# Reshaping a nanobody against a LuxR-type helix-turn-helix protein

How do you grip a surface where charged side chains, amides and hydrophobic groups sit side by side? Covering a greasy patch is useful, but each polar group buried along with it loses water and needs a new partner. That is the problem posed by our target, a bacterial HTH luxR-type domain-containing protein.

The target sequence: MNSETTKPTQPSPLTRQEHNLLVQLAEGSTRTQVAKAWDISVSRVNLLMREVEKKLGARTTEHAVAIAIRSGWH

The starting nanobody: QVKLEESGGGSVQAGGSLRLSCAASGHTAYYPAMGWFRQVPGKEREGVARINLYSGKTWYADSVRDRFTISQDNAKNTVYLQMNSLKLEDTAIYYCTLFRKSDYDGSWKPKVWGQGTQVTVSS

Computed backbone of the complex, before any changes:
Amino acid sequence: MNSETTKPTQPSPLTRQEHNLLVQLAEGSTRTQVAKAWDISVSRVNLLMREVEKKLGARTTEHAVAIAIRSGWH
Amino acid sequence: QVKLEESGGGSVQAGGSLRLSCAASGHTAYYPAMGWFRQVPGKEREGVARINLYSGKTWYADSVRDRFTISQDNAKNTVYLQMNSLKLEDTAIYYCTLFRKSDYDGSWKPKVWGQGTQVTVSS
């Protein structure tokens, strides 16, 4: 279990926007709350999340968050 | 734990152009917009331009509209300010800024500031 801040050694397939979406969701924000905070539509958030799931091979938001956390992508 | 690195400032003759850059690093998830303020010595900072990093929507102060263009490079988490047709009154310290939308009134509030870069326009 590695808690060091020096990292990450594994390249992330996610763009910064995709990463930031996962951060917000992992902290408990709903997609609607993210849409409001970012001043974009929920449909836009949903499309962004679909890309994240595709890139990570995840079937759910929770699975995608878990993958990102285990891979050290923050 | 967010850092902003500004570059591109300098001196230019009136009518000339400059391009400012600002790269953001660290925990940027809380700041959906980036932009620029400027400060003339002896005056308060004033907003110049802002871009929503997710929608691409822009805002400009009336004094720079049609002369300045803000843009972003999503891959580099960087914004640029293309400043054309520069005037003497554009001389200022330009600060890159990260914004968060206010929960109270929905306005964009500057939250993180760069160190500033000098732009000097001479005749």

Every effect we discuss rests on a computer's assessment of a predicted complex, so neither structures nor outcomes are measured. Numbering runs sequentially along each chain, without an antibody scheme.

At the outset, the binder's CDR1 loop lies against target Asn20, Val23, Gln24 and Glu27. CDR2 reaches target Gln17, Trp38 and Ile40, and CDR3 meets target Asp39. Each round is compared with the parent sequence, the best design so far.

## Round 1: Ser55Thr

Ser55Thr, in CDR2, is computed to be unfavorable. Serine grazes target Ile40, and threonine adds only a glancing contact with Asp39. Binder Tyr54 loses its packing on target Ile40, so the added methyl may disturb its neighbor. Serine stays.

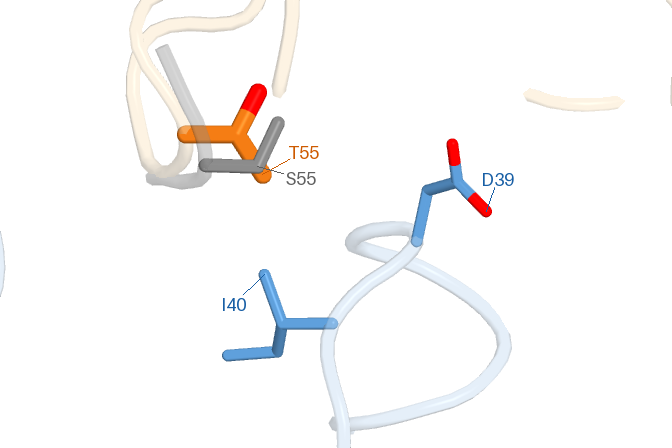
Ser55Thr beside target Asp39 and Ile40, with the old side chain gray, the new one orange and target residues blue. Dashes in these pictures mark polar contacts in a single prediction; a bond that most other predictions lack is treated as absent in the text.

## Round 2: Pro32Ala + Lys101Arg

With Pro32Ala + Lys101Arg, predicted affinity is higher. In CDR1, alanine packs on target Trp38 as proline does. In CDR3, arginine keeps lysine's salt bridge to target Asp39, adding packing on Ala37 and a hydrogen bond to the Lys36 backbone. Its broad guanidinium group can serve several partners, though we cannot divide the credit. Both changes are carried forward.

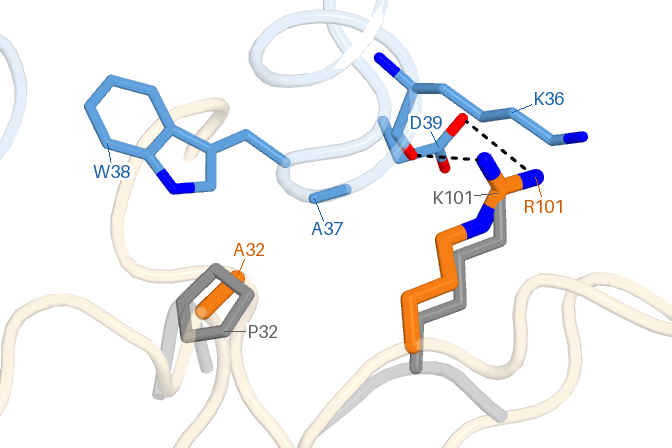
Pro32Ala + Lys101Arg with target Lys36, Ala37, Trp38 and Asp39.

## Round 3: Arg101Pro

Arg101Pro is predicted to bind far worse. Proline touches target Ala37, but has neither the charge to pair with Asp39 nor a donor for the Lys36 backbone. Those losses plausibly explain the drop, and we keep arginine.

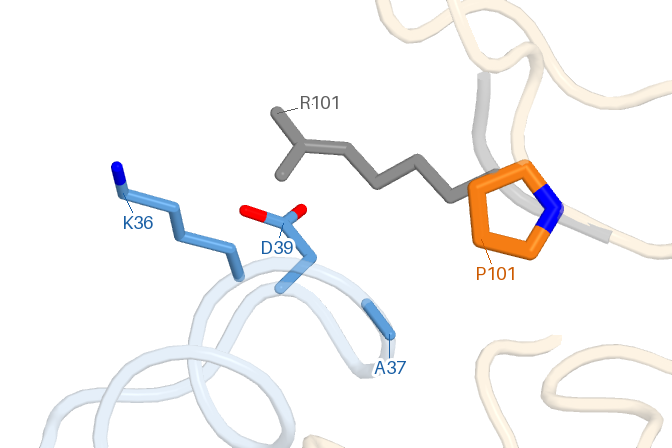
Arg101Pro with target Lys36, Ala37 and Asp39.

## Round 4: Arg101Tyr + Trp108His

Arg101Tyr + Trp108His underperforms in silico. Of arginine's contacts, tyrosine retains only the packing on target Ala37, and histidine gives up tryptophan's contact with Asp39. The pose shifts and binder Lys57 pairs with target Asp39, apparently without making up the difference. The parent sequence stands.

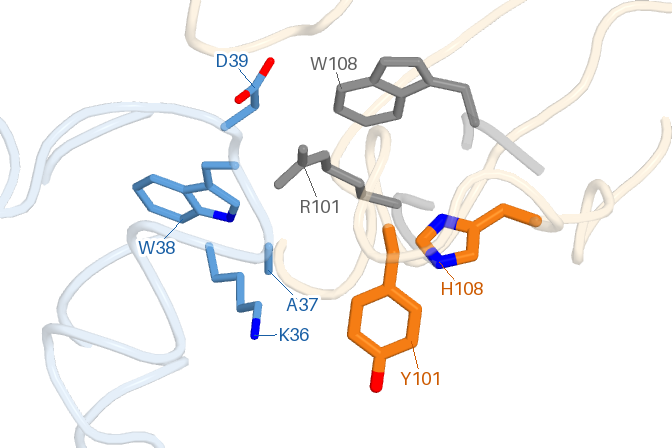
Arg101Tyr + Trp108His near target Lys36, Ala37, Trp38 and Asp39.

## Round 5: Trp108Phe

For Trp108Phe, predicted binding is improved. The smaller CDR3 ring still packs on target Asp39. The gains appear in CDR1, where Thr28 hydrogen-bonds to target Asn20 and the Ala29 backbone to target Trp38, so the benefit may be indirect. Phenylalanine joins the parent sequence.

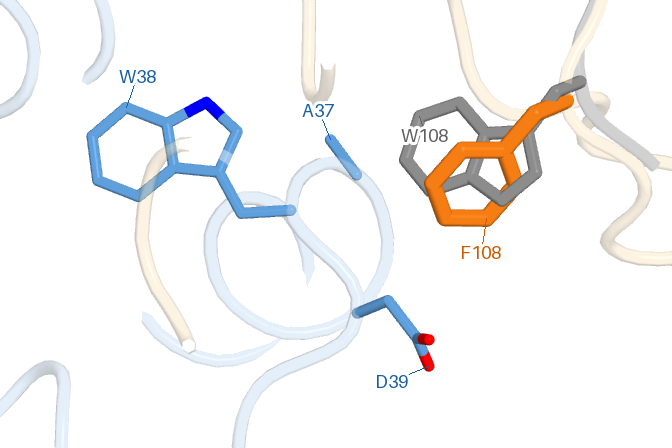
Trp108Phe near target Ala37, Trp38 and Asp39.

## Round 6: Gly26Asp + Ala29Pro

Gly26Asp + Ala29Pro outperforms the parent sequence in silico. Position 26 has no steady contact either way. Proline keeps alanine's packing on target Asn20 and Val23 and its backbone bond to Gln24, although the previous round's new bonds disappear and Phe108's packing fades.

But look at binder His27: it now packs on target Arg16 and His19, and its backbone bonds to Arg16. Proline restricts backbone motion, so the pair may favor a better-fitting CDR1 shape. We keep both.

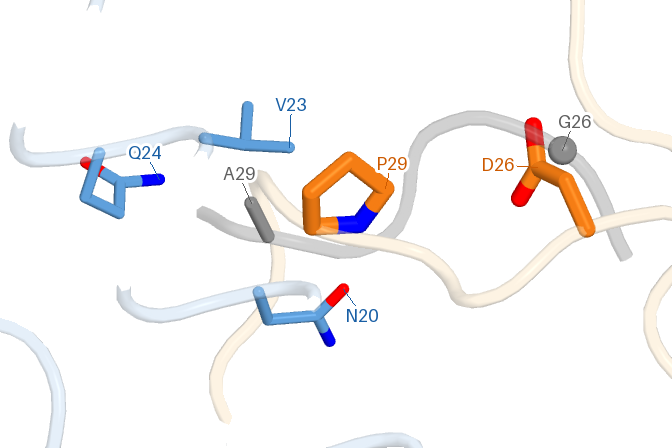
Gly26Asp + Ala29Pro with target Asn20, Val23 and Gln24.

## Round 7: Asn52Gly

With Asn52Gly, predicted affinity is lower. This CDR2 asparagine hydrogen-bonds to the backbone of target Trp38, while glycine makes no steady contact. Binder His27 and Tyr30 also lose hydrogen bonds, suggesting that the amide helps seat the whole binder. Asparagine stays.

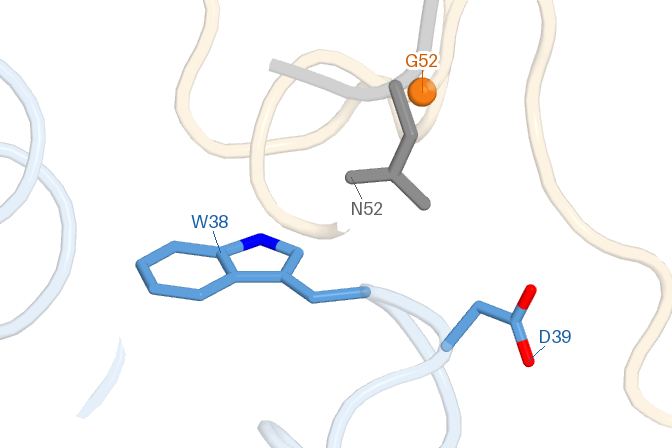
Asn52Gly beside target Trp38 and Asp39.

## Round 8: Pro29Tyr + Leu53Arg

Pro29Tyr + Leu53Arg is computed to be strongly unfavorable. Tyrosine preserves proline's contacts, but binder His27 loses its packing on target Arg16 and His19. In CDR2, arginine keeps leucine's backbone bond to target Gln17 but not its packing on Arg16, where like charges may repel. We keep neither.

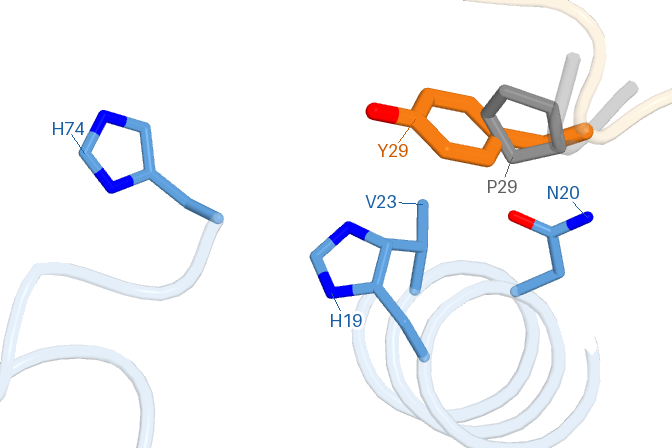
Pro29Tyr with target His19, Asn20, Val23 and His74.

## Round 9: Pro29Tyr + Ser55Thr

Pro29Tyr + Ser55Thr is predicted to bind much worse. Tyrosine again matches proline's contacts, and threonine merely brushes target Asp39 and Ile40. Binder His27 again lets go of target Arg16, hinting at a disturbed CDR1, though threonine carries its own penalty in round 1. Both are discarded.

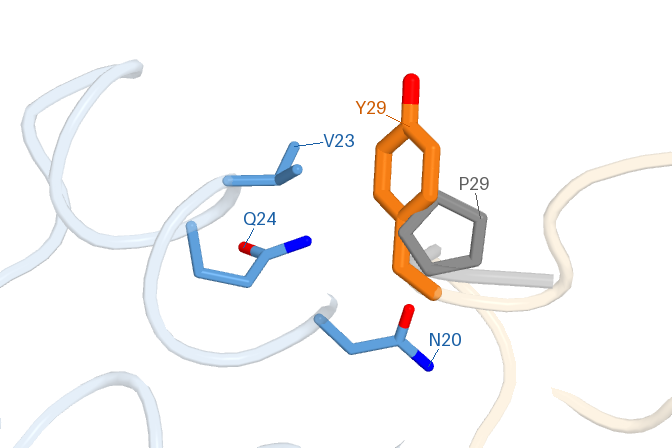
Pro29Tyr with target Asn20, Val23 and Gln24.

## Round 10: Asn52Met + Asp103Lys

For Asn52Met + Asp103Lys, predicted binding is sharply reduced. Methionine cannot replace asparagine's hydrogen bond to the target Trp38 backbone. In CDR3, lysine trades aspartate's faint contact with target Lys36 for a hydrogen bond to target Ser29, while binder Leu53 and Arg101 each lose a hydrogen bond. The parent sequence stands.

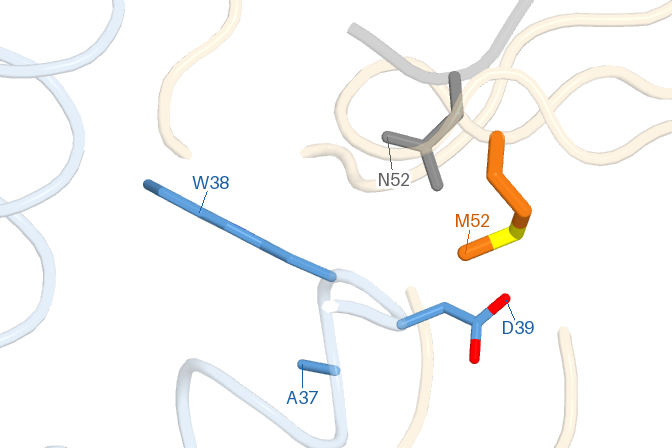
Asn52Met near target Ala37, Trp38 and Asp39.

## Round 11: Thr28Ala + Asp103Glu

Thr28Ala + Asp103Glu leaves predicted binding essentially unchanged. Alanine drops threonine's hydrogen bond to target Arg16, and glutamate loses the faint contact with target Lys36. Both interactions seem dispensable, perhaps because water substitutes readily. Neither change is adopted.

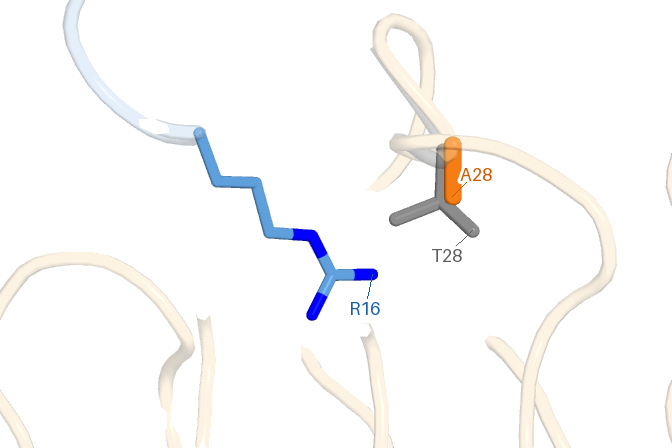
Thr28Ala beside target Arg16.

## Round 12: Arg101Met

With Arg101Met, predicted affinity is far lower. Methionine packs on target Lys36 and Ala37, but the Asp39 salt bridge and the bond to the Lys36 backbone vanish. Length and flexibility are apparently insufficient without the charged tip. Arginine stays.

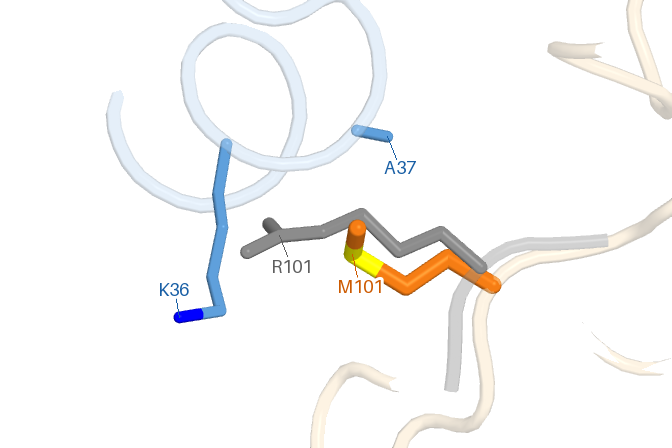
Arg101Met near target Lys36 and Ala37, with the old binder laid onto the new pose.

## Round 13: Pro29His

Pro29His underperforms by a wide margin in silico. Histidine keeps proline's contacts, adding packing on target Gln24 and a backbone bond to Trp38. Yet binder His27 loses its hold on target Arg16 and His19. We infer that the loop's overall fit matters more than local gains, and keep proline.

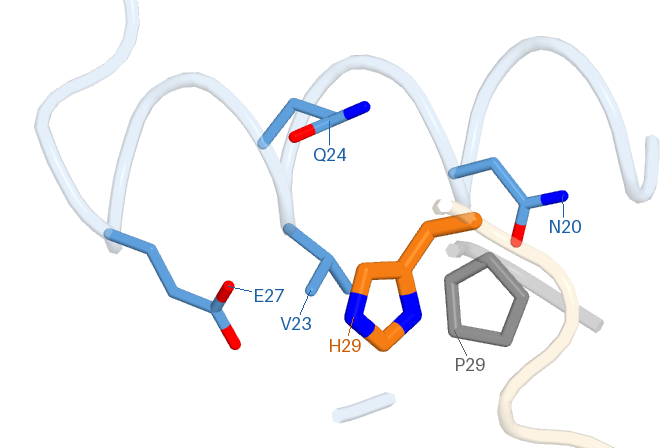
Pro29His with target Asn20, Val23, Gln24 and Glu27.

## Round 14: Leu53Arg + Tyr54Phe

Leu53Arg + Tyr54Phe is predicted to bind far worse. Arginine again forfeits leucine's packing on target Arg16. Phenylalanine still packs on target Gln17 and Trp38, but loses tyrosine's packing on Asn20 and Ile40 and its hydrogen bond to Asn20. Either the added charge or the missing hydroxyl could be responsible, and neither change is kept.

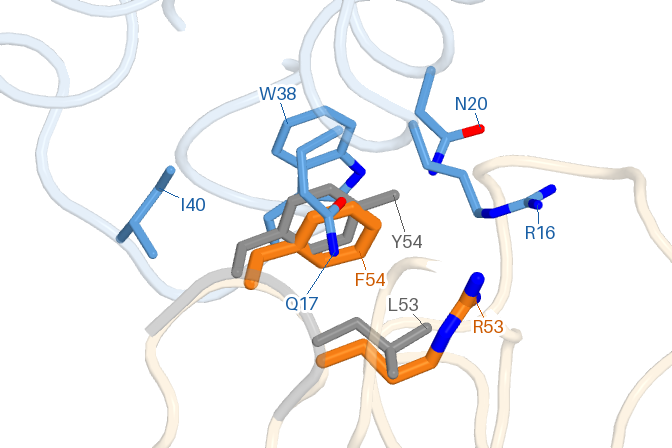
Leu53Arg + Tyr54Phe with target Arg16, Gln17, Asn20, Trp38 and Ile40.

## Round 15: Tyr30His

Tyr30His performs about the same in silico. Histidine loses tyrosine's packing on target Val23, but still packs on Glu27 and hydrogen-bonds to it. Either polar ring seems to suit this acid. Tyrosine remains.

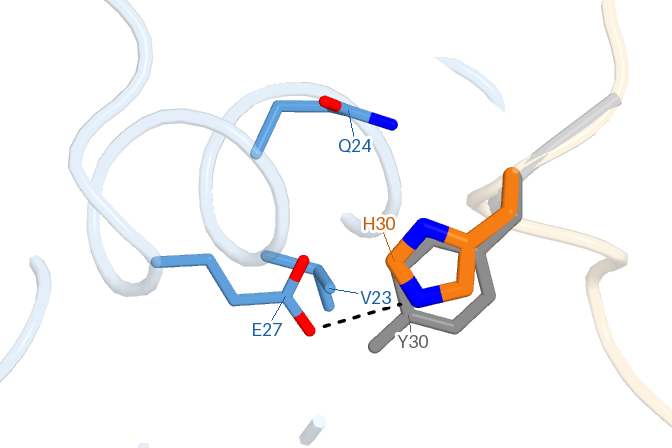
Tyr30His with target Val23, Gln24 and Glu27.

## Round 16: Arg101Tyr + Phe108Leu

Arg101Tyr + Phe108Leu is computed to be highly unfavorable. Tyrosine packs on target Lys36 and Ala37 without arginine's polar bonds, and leucine loses phenylalanine's slight contact with Asp39. As in round 4, binder Lys57 pairs with that acid and appears to be an inadequate substitute. The parent sequence stands.

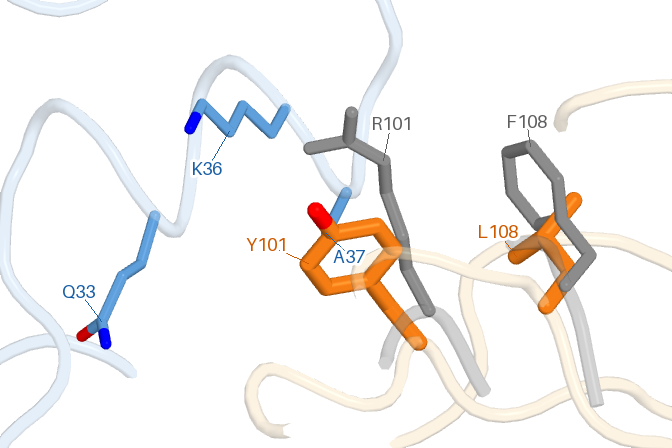
Arg101Tyr + Phe108Leu near target Gln33, Lys36 and Ala37, with the old binder laid onto the new pose.

## Round 17: Tyr54His + Asp103Ile

For Tyr54His + Asp103Ile, predicted binding is greatly reduced. Histidine hydrogen-bonds to target Gln17 and Trp38 but abandons tyrosine's partner, Asn20. Isoleucine makes no steady contact where aspartate grazes target Lys36. Binder His27 also loses its backbone bonds, so the shorter ring may seat the binder differently. Both changes are dropped.

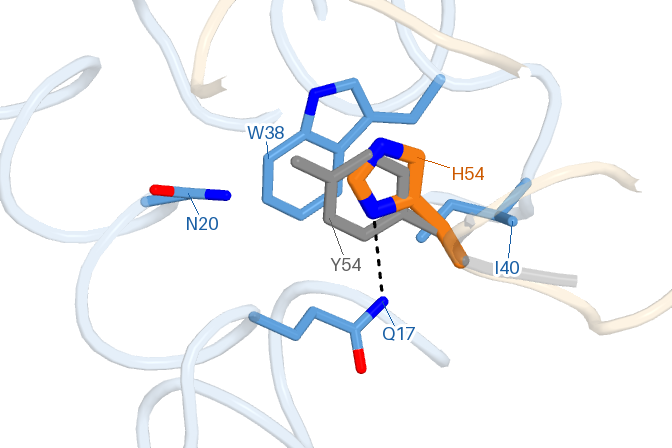
Tyr54His with target Gln17, Asn20, Trp38 and Ile40.

## Round 18: Pro29Leu + Tyr54Gly

With Pro29Leu + Tyr54Gly, predicted affinity is much lower. The pair removes proline's constraint and tyrosine's ring, both beside target Asn20. No reliable pose emerges, so contacts cannot explain the result. We keep neither.

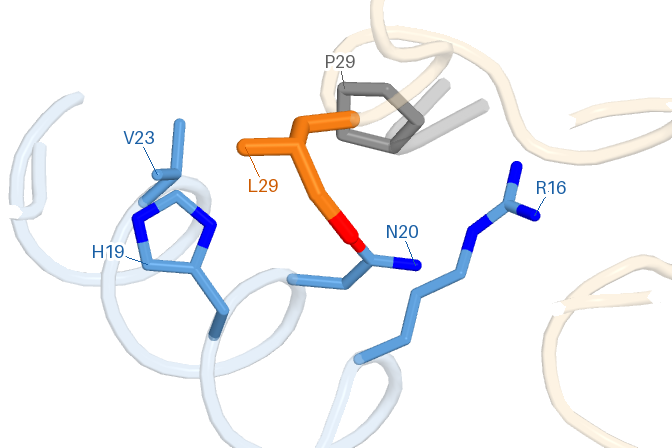
Pro29Leu near target Arg16, His19, Asn20 and Val23.

## The resulting design

The best design comes from round 6 and carries Gly26Asp + Ala29Pro + Pro32Ala + Lys101Arg + Trp108Phe. It is predicted to bind far better than the start, with a confidently modelled interface.

Its sequence: QVKLEESGGGSVQAGGSLRLSCAASDHTPYYAAMGWFRQVPGKEREGVARINLYSGKTWYADSVRDRFTISQDNAKNTVYLQMNSLKLEDTAIYYCTLFRRSDYDGSFKPKVWGQGTQVTVSS

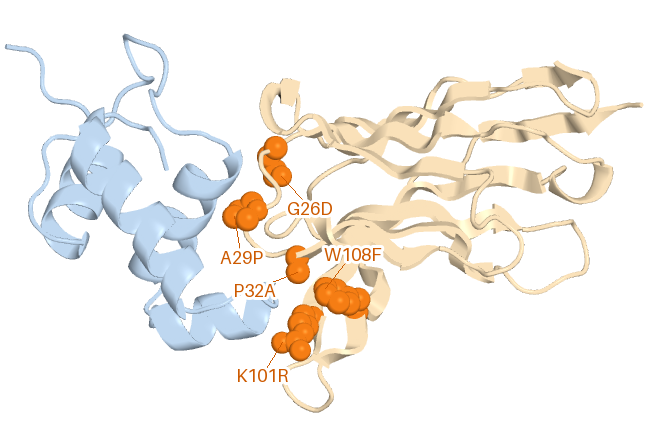
The final complex, with the target pale blue, the binder pale orange and side chains that differ from the start as orange spheres.

## What this target wants

So what do the predictions favor? At binder position 101, they favor arginine, pairing with target Asp39 and bonding to the Lys36 backbone. At 52, they favor asparagine's amide for the target Trp38 backbone. At 54, they favor tyrosine, which covers target Gln17, Trp38 and Ile40 while hydrogen-bonding to Asn20.

In CDR1, the preference is for a compact proline at 29 against target Asn20 and Val23, with binder His27 settled on target Arg16 and His19. Position 30 accepts tyrosine or histidine facing target Glu27, and at 108 phenylalanine is preferred to tryptophan.

The predictions argue against neutral residues at 101, bulky ones at 29, threonine at 55 and, less certainly, arginine in place of Leu53. Above all, avoid gaining a local contact at the cost of a neighboring residue's fit.